The target was a MerR family transcriptional regulator from Actinomycetes: MRAGLSIGEFATVTRLSVRTLRRYHEAGLLGPTAVDHFTGYRYYTSEQIPTAQVIQKLRQLDVPLAEVKSILASGDPEHRAEMIASHQGSIARRLMREPSRVNR

The starting design was an 82-residue minibinder with three helices: MSEEQRRLSRRLRRYLRETERLLERVKRMPKSPERRRALRDLLRIISFIQINYELAIQDGMVPERDAEEPERIYRKIMRAFD

Backbone model:
């Protein structure tokens, strides 16, 4: 019995290809963190599934891999929060310019 | 729960409310490439909020159930593409 998921199992659960997961691992973005005590094989954990799913969402939205890595590598919650606020501000300003609820 | 934890939780919830508020405005836009682009930008924002929740959960700063709300808003944005 294993404590985690093989790369093939993780690929199935996350709906990512093994090639994509290898790319994420090589980039330092997401990789196996568990070690099977008996075999020494490295495995993914179920706790990594949500992170993989968010990475996938961002990549499908054409967010560059380097930007995704920057967000994940940040240890500062304040920096991550500032990124959110900046993006929200950009949308709000664009809505002020668009013909919708803006009084022009 | 520490003051730091409460402050982070309030900030994340504020971001969620603002994202949903922006979505309601975008939904009223006439169908256009501009509307679709705004919806895609909202998907990016909610995904950034989601990763903040996931990291906060891993750090023990917010409970795991708090991730339900950003997922609800994500699905609401996805439905607006229809």
């Amino acid at each position: 019995m294993r404590a985690g998921l093989s790369i093939g199992e993780f690929a199935t659960v996350t709906r990512l290809s093994v090639r994509t997961l290898r790319r994420y691992h090589e980039a330092g973005l997401l990789g196996p963190t568990a070690v099977d005590h008996f075999t020494g094989y490295r495995y993914y954990t179920s706790e990594q599934i949500p992170t993989a799913q968010v990475i996938q969402k961002l990549r499908q939205l054409d967010v560059p891999l380097a930007e995704v890595k920057s967000i994940l590598a940040s240890g500062d919650p304040e920096h991550r929060a500032e990124m959110i606020a900046s993006h929200q501000g950009s949308i709000a300003r664009r809505l002020m310019r668009e013909p919708s609820r803006v009084n022009r | 729960m520490s003051e730091e934890q409460r402050r982070l939780s309030r900030r994340l919830r504020r971001y969620l409310r603002e994202t949903e508020r922006l979505l309601e405005r975008v939904k009223r836009m006439p169908k256009s490439p501009e509307r679709r682009r705004a919806l895609r930008d909202l998907l990016r924002i909610i995904s950034f909020i989601q990763i903040n929740y996931e990291l906060a959960i891993q750090d023990g700063m917010v409970p795991e159930r708090d991730a339900e709300e950003p997922e609800r808003i994500y699905r609401k944005i996805m439905r607006a593409f229809d």

The site was mostly helical. It combined nonpolar target residues such as Val54, Leu58, Leu61, Ile84 and Ile91 with polar His87 and Gln88 and charged Lys57, Asp62, Glu78, Arg80 and Arg94. The binder's second helix supplied most of the starting contacts, its first ran along the target from Glu78 onward, and its third reached target Lys57. All structures and binding outcomes here are computer predictions, not measurements.

## Trial 1: Tyr15Phe, Arg44Trp and Ile45His

Together, Tyr15Phe, Arg44Trp and Ile45His left predicted binding about where it was. Phe15 lost hydrogen bonds to target Ala81 and Gln88, and Trp44 traded one to the backbone of target Leu61 for packing against His87. His45 gained hydrogen bonds to target His87 and Gln88, perhaps offsetting those losses. The starting design remained the running best.

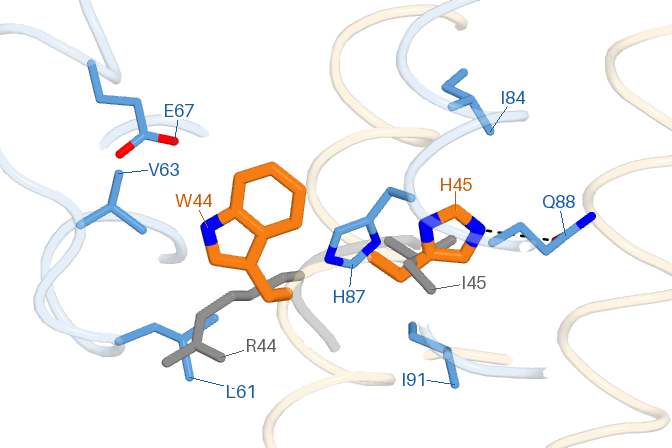
Ile45His and Arg44Trp near target Leu61, His87 and Gln88, with old side chains gray, new ones orange and target residues blue. Throughout, dashed lines are the polar contacts of just the one model drawn; the text goes by what most predictions agree on, which may be fewer bonds.

## Trial 2: Arg37Trp and Phe48Tyr

Applied to the starting binder, Arg37Trp and Phe48Tyr were predicted to be neutral. Trp37 removed a positive charge near target Arg94 but made little contact itself. Tyr48 preserved the aromatic packing, reached target Ile84 and hydrogen-bonded to Glu67. Against those gains, binder Arg44 lost its hold on target Leu61. Neither mutation was kept.

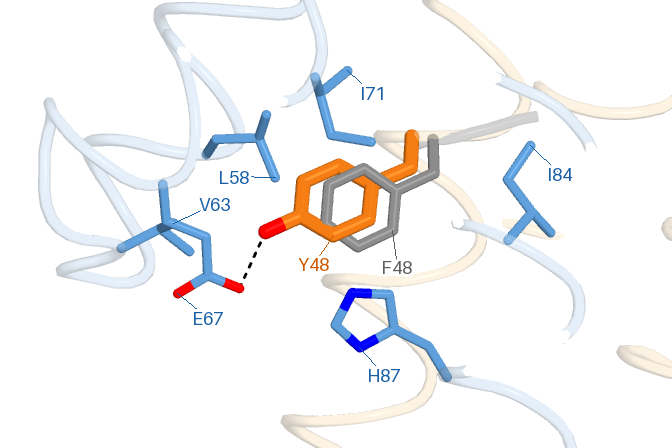
Phe48Tyr among target Leu58, Glu67, Ile71, Ile84 and His87.

## Trial 3: Glu69Lys and Arg75Glu

The variant carrying Glu69Lys and Arg75Glu showed essentially unchanged computed binding. Both positions lay on the third helix, with no lasting target contact before or after, which probably explains why reversing their charges mattered so little. The running best stood.

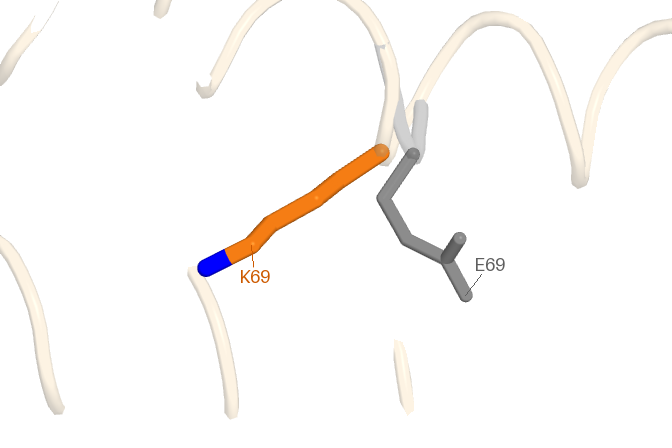
Glu69Lys, with no target residue near enough to draw.

## Trial 4: Ile51Phe and Leu55Gln

The effect of Ile51Phe with Leu55Gln was to weaken predicted binding. On the second helix, Ile51 had rested against target Val54 and Leu72, and Leu55 against target Arg80. The variant could not be placed reliably, so its contacts were unknown. A bulky ring or a polar amide may have disrupted the packing, and both were discarded.

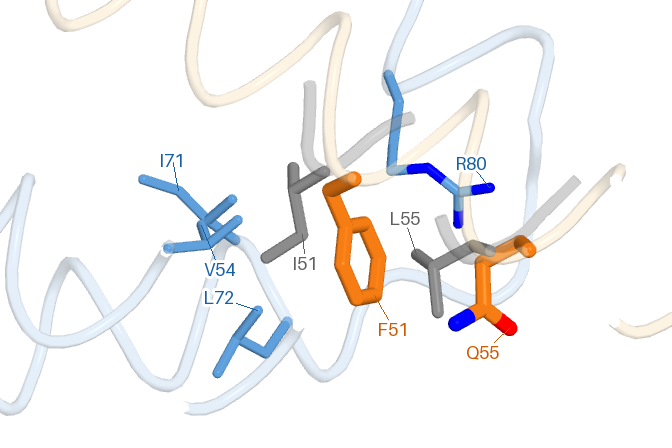
Ile51Phe and Leu55Gln with target Val54, Ile71, Leu72 and Arg80.

## Trial 5: Glu18Asp and Gln50Tyr

In this binder, Glu18Asp and Gln50Tyr were predicted to be detrimental. Glu18 had touched target Gln88, while Gln50 had met target Val54 and hydrogen-bonded to Lys57. The shorter acid might have fallen short, or the rigid tyrosine might have fitted poorly, but no trustworthy pose emerged to support either idea. The starting design stayed ahead.

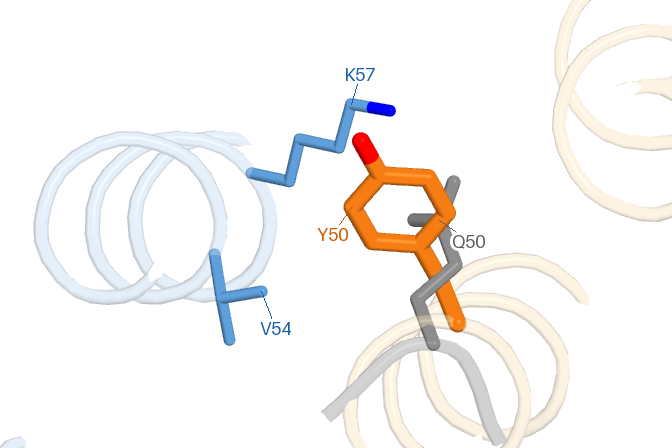
Gln50Tyr beside target Val54 and Lys57.

## Trial 6: Tyr15Leu and Ile49Val

The Tyr15Leu and Ile49Val variant showed better modelled binding and became the running best. Leu15 gave up tyrosine's hydrogen bond to the backbone of target Ala81 but still lay against Ala81, Ile84 and Ala85. Val49 stayed on target Ile84, which binder Ile45 now also reached, while binder Phe48 left target His87. Smaller side chains may have let the helices settle around Ile84, though neither mutation was tested alone.

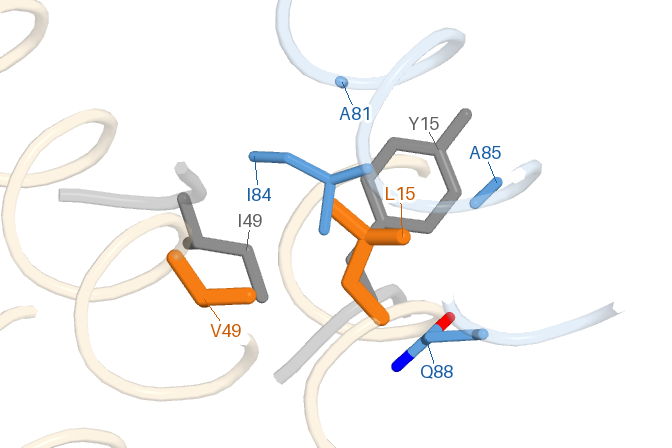
Tyr15Leu and Ile49Val near target Ala81, Ile84, Ala85 and Gln88.

## Trial 7: Leu8Ile and Ser47Ile

Introducing Leu8Ile and Ser47Ile weakened computed binding, and the pair was dropped. Position 8 touched target Pro77 either way. Ile47 extended serine's contact with target Leu58 to Lys57 and Leu61, but binder Phe48 lost Leu58 and binder Ile45 lost target Ile84. The larger, branched side chain may have gained its contacts at its neighbors' expense.

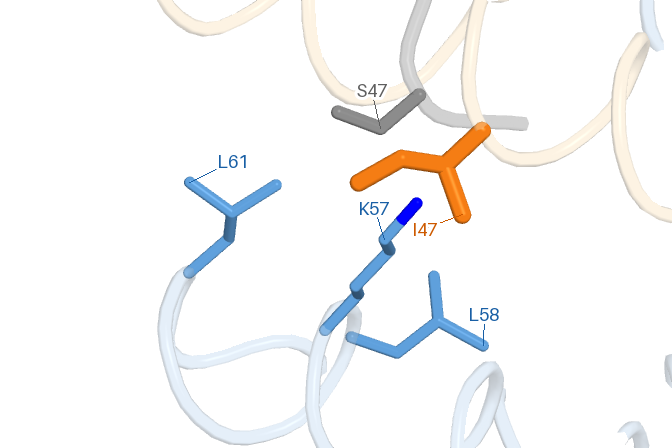
Ser47Ile beside target Lys57, Leu58 and Leu61.

## Trial 8: Val49Ile, Ile51Lys and Gln58Asn

Applied to the running best, Val49Ile, Ile51Lys and Gln58Asn were predicted to harm binding. Position 49 still met target Ile84, and binder position 58 remained out of steady contact. Lys51 kept target Val54, exchanged Leu58 for Leu72 and hydrogen-bonded to Thr51, while binder Tyr74 lost target Lys57. Placing a charge among nonpolar groups may have cost more than the new bond repaid. None was retained.

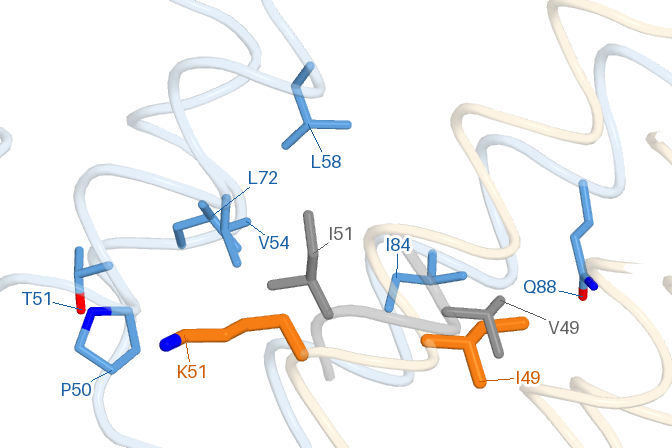
Ile51Lys and Val49Ile with target Thr51, Val54, Leu58, Leu72 and Ile84.

## Trial 9: Arg7Tyr and Leu22Ser

The variant with Arg7Tyr and Leu22Ser showed stronger predicted binding, and both were carried forward. Tyr7 leaned on target Glu78, which arginine had only grazed. Leu22 had covered target Ile91 and Ala92, whereas the small Ser22 merely brushed Leu95.

The binder also shifted. Its Leu42 reached target Leu95, its Ile45 reached target Ala92, and its Arg44 formed a salt bridge with target Asp62, while the first helix loosened around target Pro77 and Ala81. Removing bulk at position 22 plausibly made room for this rearrangement, although Tyr7 may have contributed.

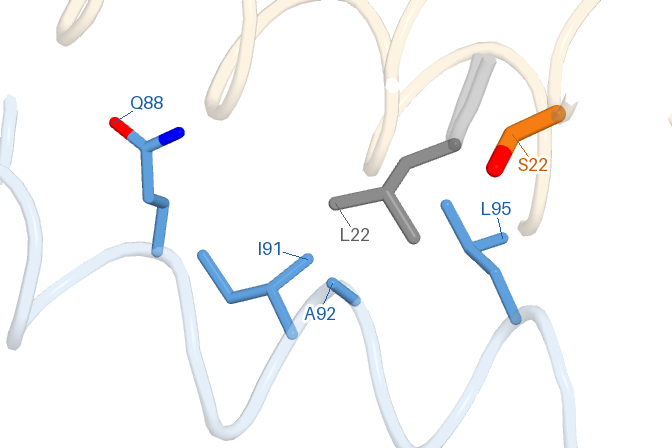
Leu22Ser near target Gln88, Ile91, Ala92 and Leu95.

## Trial 10: Asp59Tyr and Met61Ile

Asp59Tyr and Met61Ile together sharply weakened predicted binding and were rejected. Asp59, late in the second helix, had formed a salt bridge with target Arg80, and Met61 in the following loop had touched target Pro77. Tyrosine cannot supply that negative charge, which is one plausible cause, but the variant had no dependable pose to inspect.

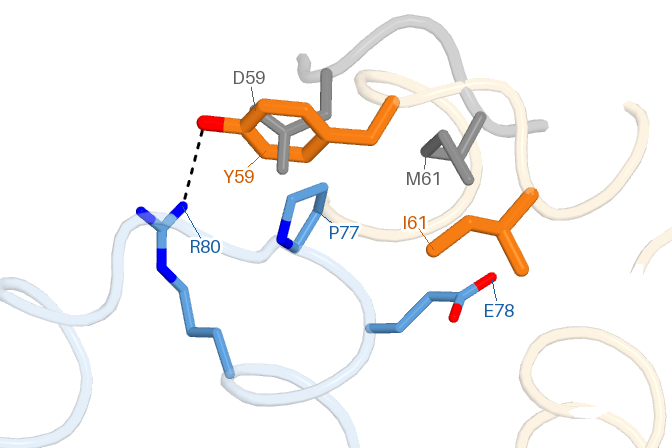
Asp59Tyr and Met61Ile with target Pro77, Glu78 and Arg80.

## Trial 11: Leu15Tyr, Ser22Leu and Phe48Leu

In combination, Leu15Tyr, Ser22Leu and Phe48Leu were predicted to be highly detrimental. The first two restored starting residues near target Ala85 and Leu95. The third removed a ring nestled among target Leu58, Leu61, Val63, Ile84, His87 and Gln88. No convincing pose was found; lost ring packing or renewed bulk at position 22 could have undermined the shifted arrangement. The running best was unchanged.

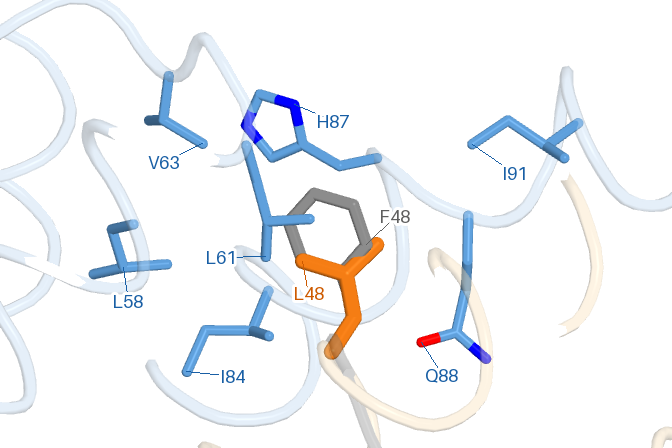
Phe48Leu, with the variant laid onto the earlier design's pose, among target Leu58, Val63, Ile84 and His87.

## Trial 12: Tyr7Arg, Leu8Met and Val62Ile

The Tyr7Arg, Leu8Met and Val62Ile variant showed improved computed binding and took over as the running best. The restored Arg7 formed a salt bridge with target Glu78. Flexible Met8 settled against target Pro77, Glu78 and Ala81, a patch leucine had hardly reached, and binder Leu15 picked up target Gln88. Ile62, in a binder loop, made no steady contact, so the gain probably came from the first helix.

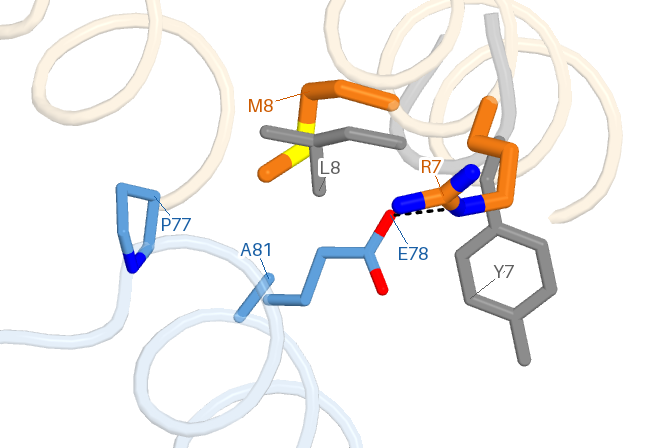
Leu8Met and Tyr7Arg beside target Pro77, Glu78 and Ala81.

## Trial 13: Arg10Ala, Ser47Thr and Phe48Leu

What Arg10Ala, Ser47Thr and Phe48Leu did to predicted binding was weaken it greatly. Position 10 had no lasting contact either way, and Thr47 touched target Leu61 as serine had. Leu48, however, lost the ring's contacts with target Leu58, Val63 and Ile91. An underfilled hydrophobic pocket seemed the likeliest explanation, and the mutations were set aside.

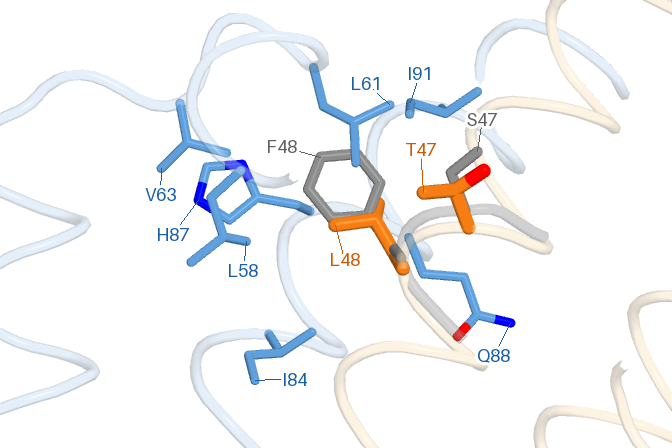
Phe48Leu and Ser47Thr among target Leu58, Leu61, Val63 and Ile91.

## Trial 14: Leu42Phe and Ile45Glu

Applied to this binder, Leu42Phe and Ile45Glu were predicted to impair binding, so neither was kept. Despite its size, Phe42 lost leucine's contact with target Leu95. Glu45 retained target Gln88 but lost Ile91 and Ala92, and binder Leu15 slipped off Gln88. A carboxylate probably suited this largely nonpolar patch less well than isoleucine did.

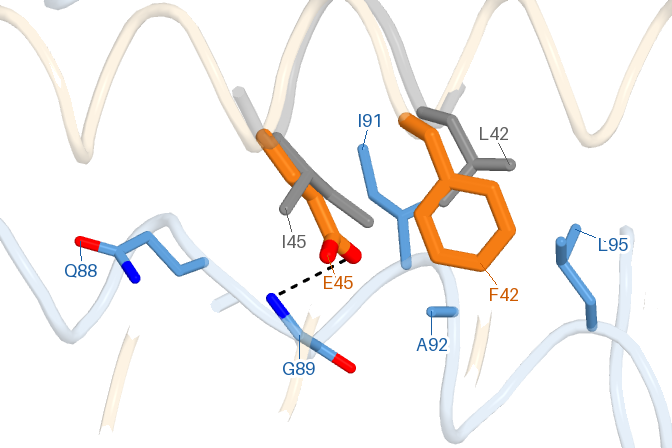
Ile45Glu and Leu42Phe near target Gln88, Ile91, Ala92 and Leu95.

## Trial 15: Arg11Leu, Leu15Tyr and Tyr74Arg

The variant combining Arg11Leu, Leu15Tyr and Tyr74Arg showed better predicted binding and became the running best. Leu11, like arginine before it, only skimmed target Glu78 and Ala81. Tyr15 kept target Ala85 but lost Gln88, position 74 had no steady contact in either form, and binder Met8 lost target Glu78. These contacts did not explain the improvement.

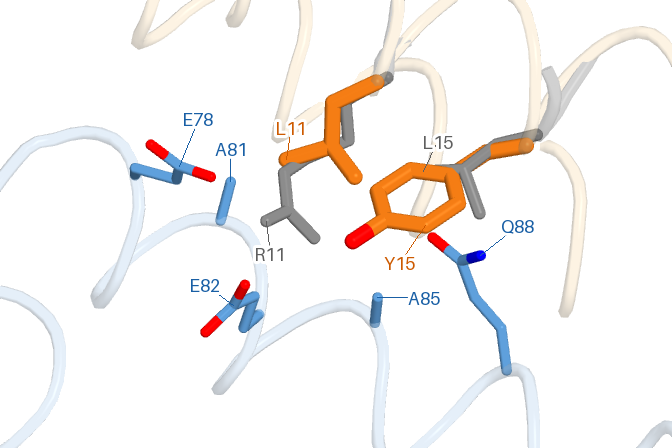
Leu15Tyr and Arg11Leu with target Glu78, Ala81, Ala85 and Gln88.

## Trial 16: Tyr15Val and Phe48Leu

Pairing Tyr15Val with Phe48Leu made modelled binding much weaker, and the running best stood. Val15 touched target Gln88 in place of Ala85, and Leu48 again failed to reach target Leu58, Val63 and Ile91. Extra packing by binder Arg7 and Leu11 did not compensate. The recurring loss pointed to the missing ring, although Phe48Leu was never tested alone.

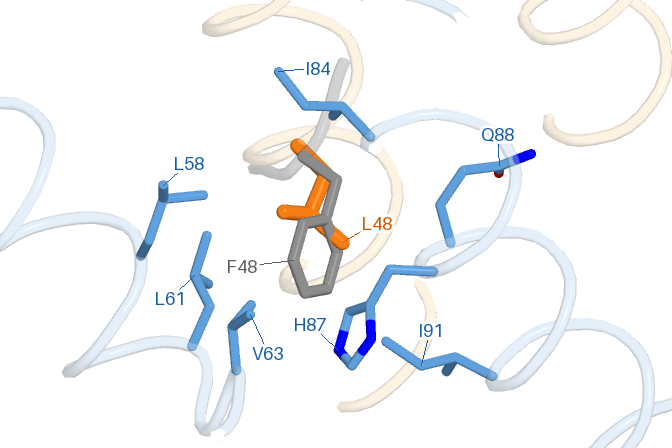
Phe48Leu surrounded by target Leu58, Leu61, Val63, Ile84 and Ile91.

## Trial 17: Leu11Lys and Arg44Tyr

On the running best, Leu11Lys and Arg44Tyr were predicted to be detrimental and were not adopted. Lys11 gained salt bridges to target Glu78 and Glu82. Tyr44 still touched target Leu61 but lost the hydrogen bond to its backbone, the salt bridge to Asp62 and the packing against Ile91. Those losses apparently outweighed the new charge pairs. Tryptophan had been tolerated here in the first trial, but Arg44 had not then engaged Asp62.

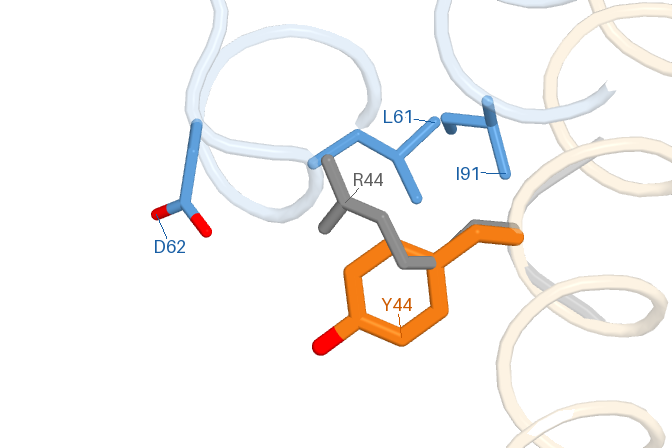
Arg44Tyr beside target Leu61, Asp62 and Ile91.

## The final design

The overall best was the design from trial 15: MSEEQRRMSRLLRRYLRETERSLERVKRMPKSPERRRALRDLLRIISFVQINYELAIQDGMIPERDAEEPERIRRKIMRAFD

It differed from the start by Leu8Met, Arg11Leu, Leu22Ser, Ile49Val, Val62Ile and Tyr74Arg, with Arg7 and Tyr15 having changed and then returned. Its predicted binding was far better than the starting design's, and its interface was modelled with confidence.

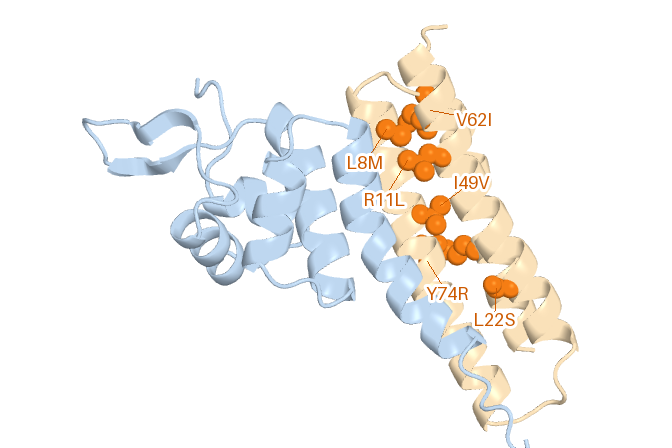
The final complex, with the target pale blue, the binder pale orange and side chains that differ from the start as orange spheres.

## What this target wants

The predictions favored an interface carried by the binder's second helix, with an aromatic ring at position 48 between target Leu58, Leu61 and Val63 on one side and Ile84, His87, Gln88 and Ile91 on the other. Aliphatic side chains at binder positions 42, 45, 51 and 55 extended that packing, and Asn52 hydrogen-bonded to the backbone of target Ala81. Complementary charges surrounded this core: binder Asp41, Arg44, Glu54 and Asp59 paired with target Arg94, Asp62, Lys57 and Arg80, respectively. On the first helix, the favored combination had arginine at 7 for target Glu78, methionine at 8 and a small residue at 22.

Because mutations came in groups, the cautions are inferences. The predictions argued most consistently against leucine at binder position 48, and also against giving up Asp59 or an engaged Arg44, enlarging Ser47, or placing a charge at 45 or 51. They favored preserving the central packing and its flanking salt bridges over adding contacts at their expense.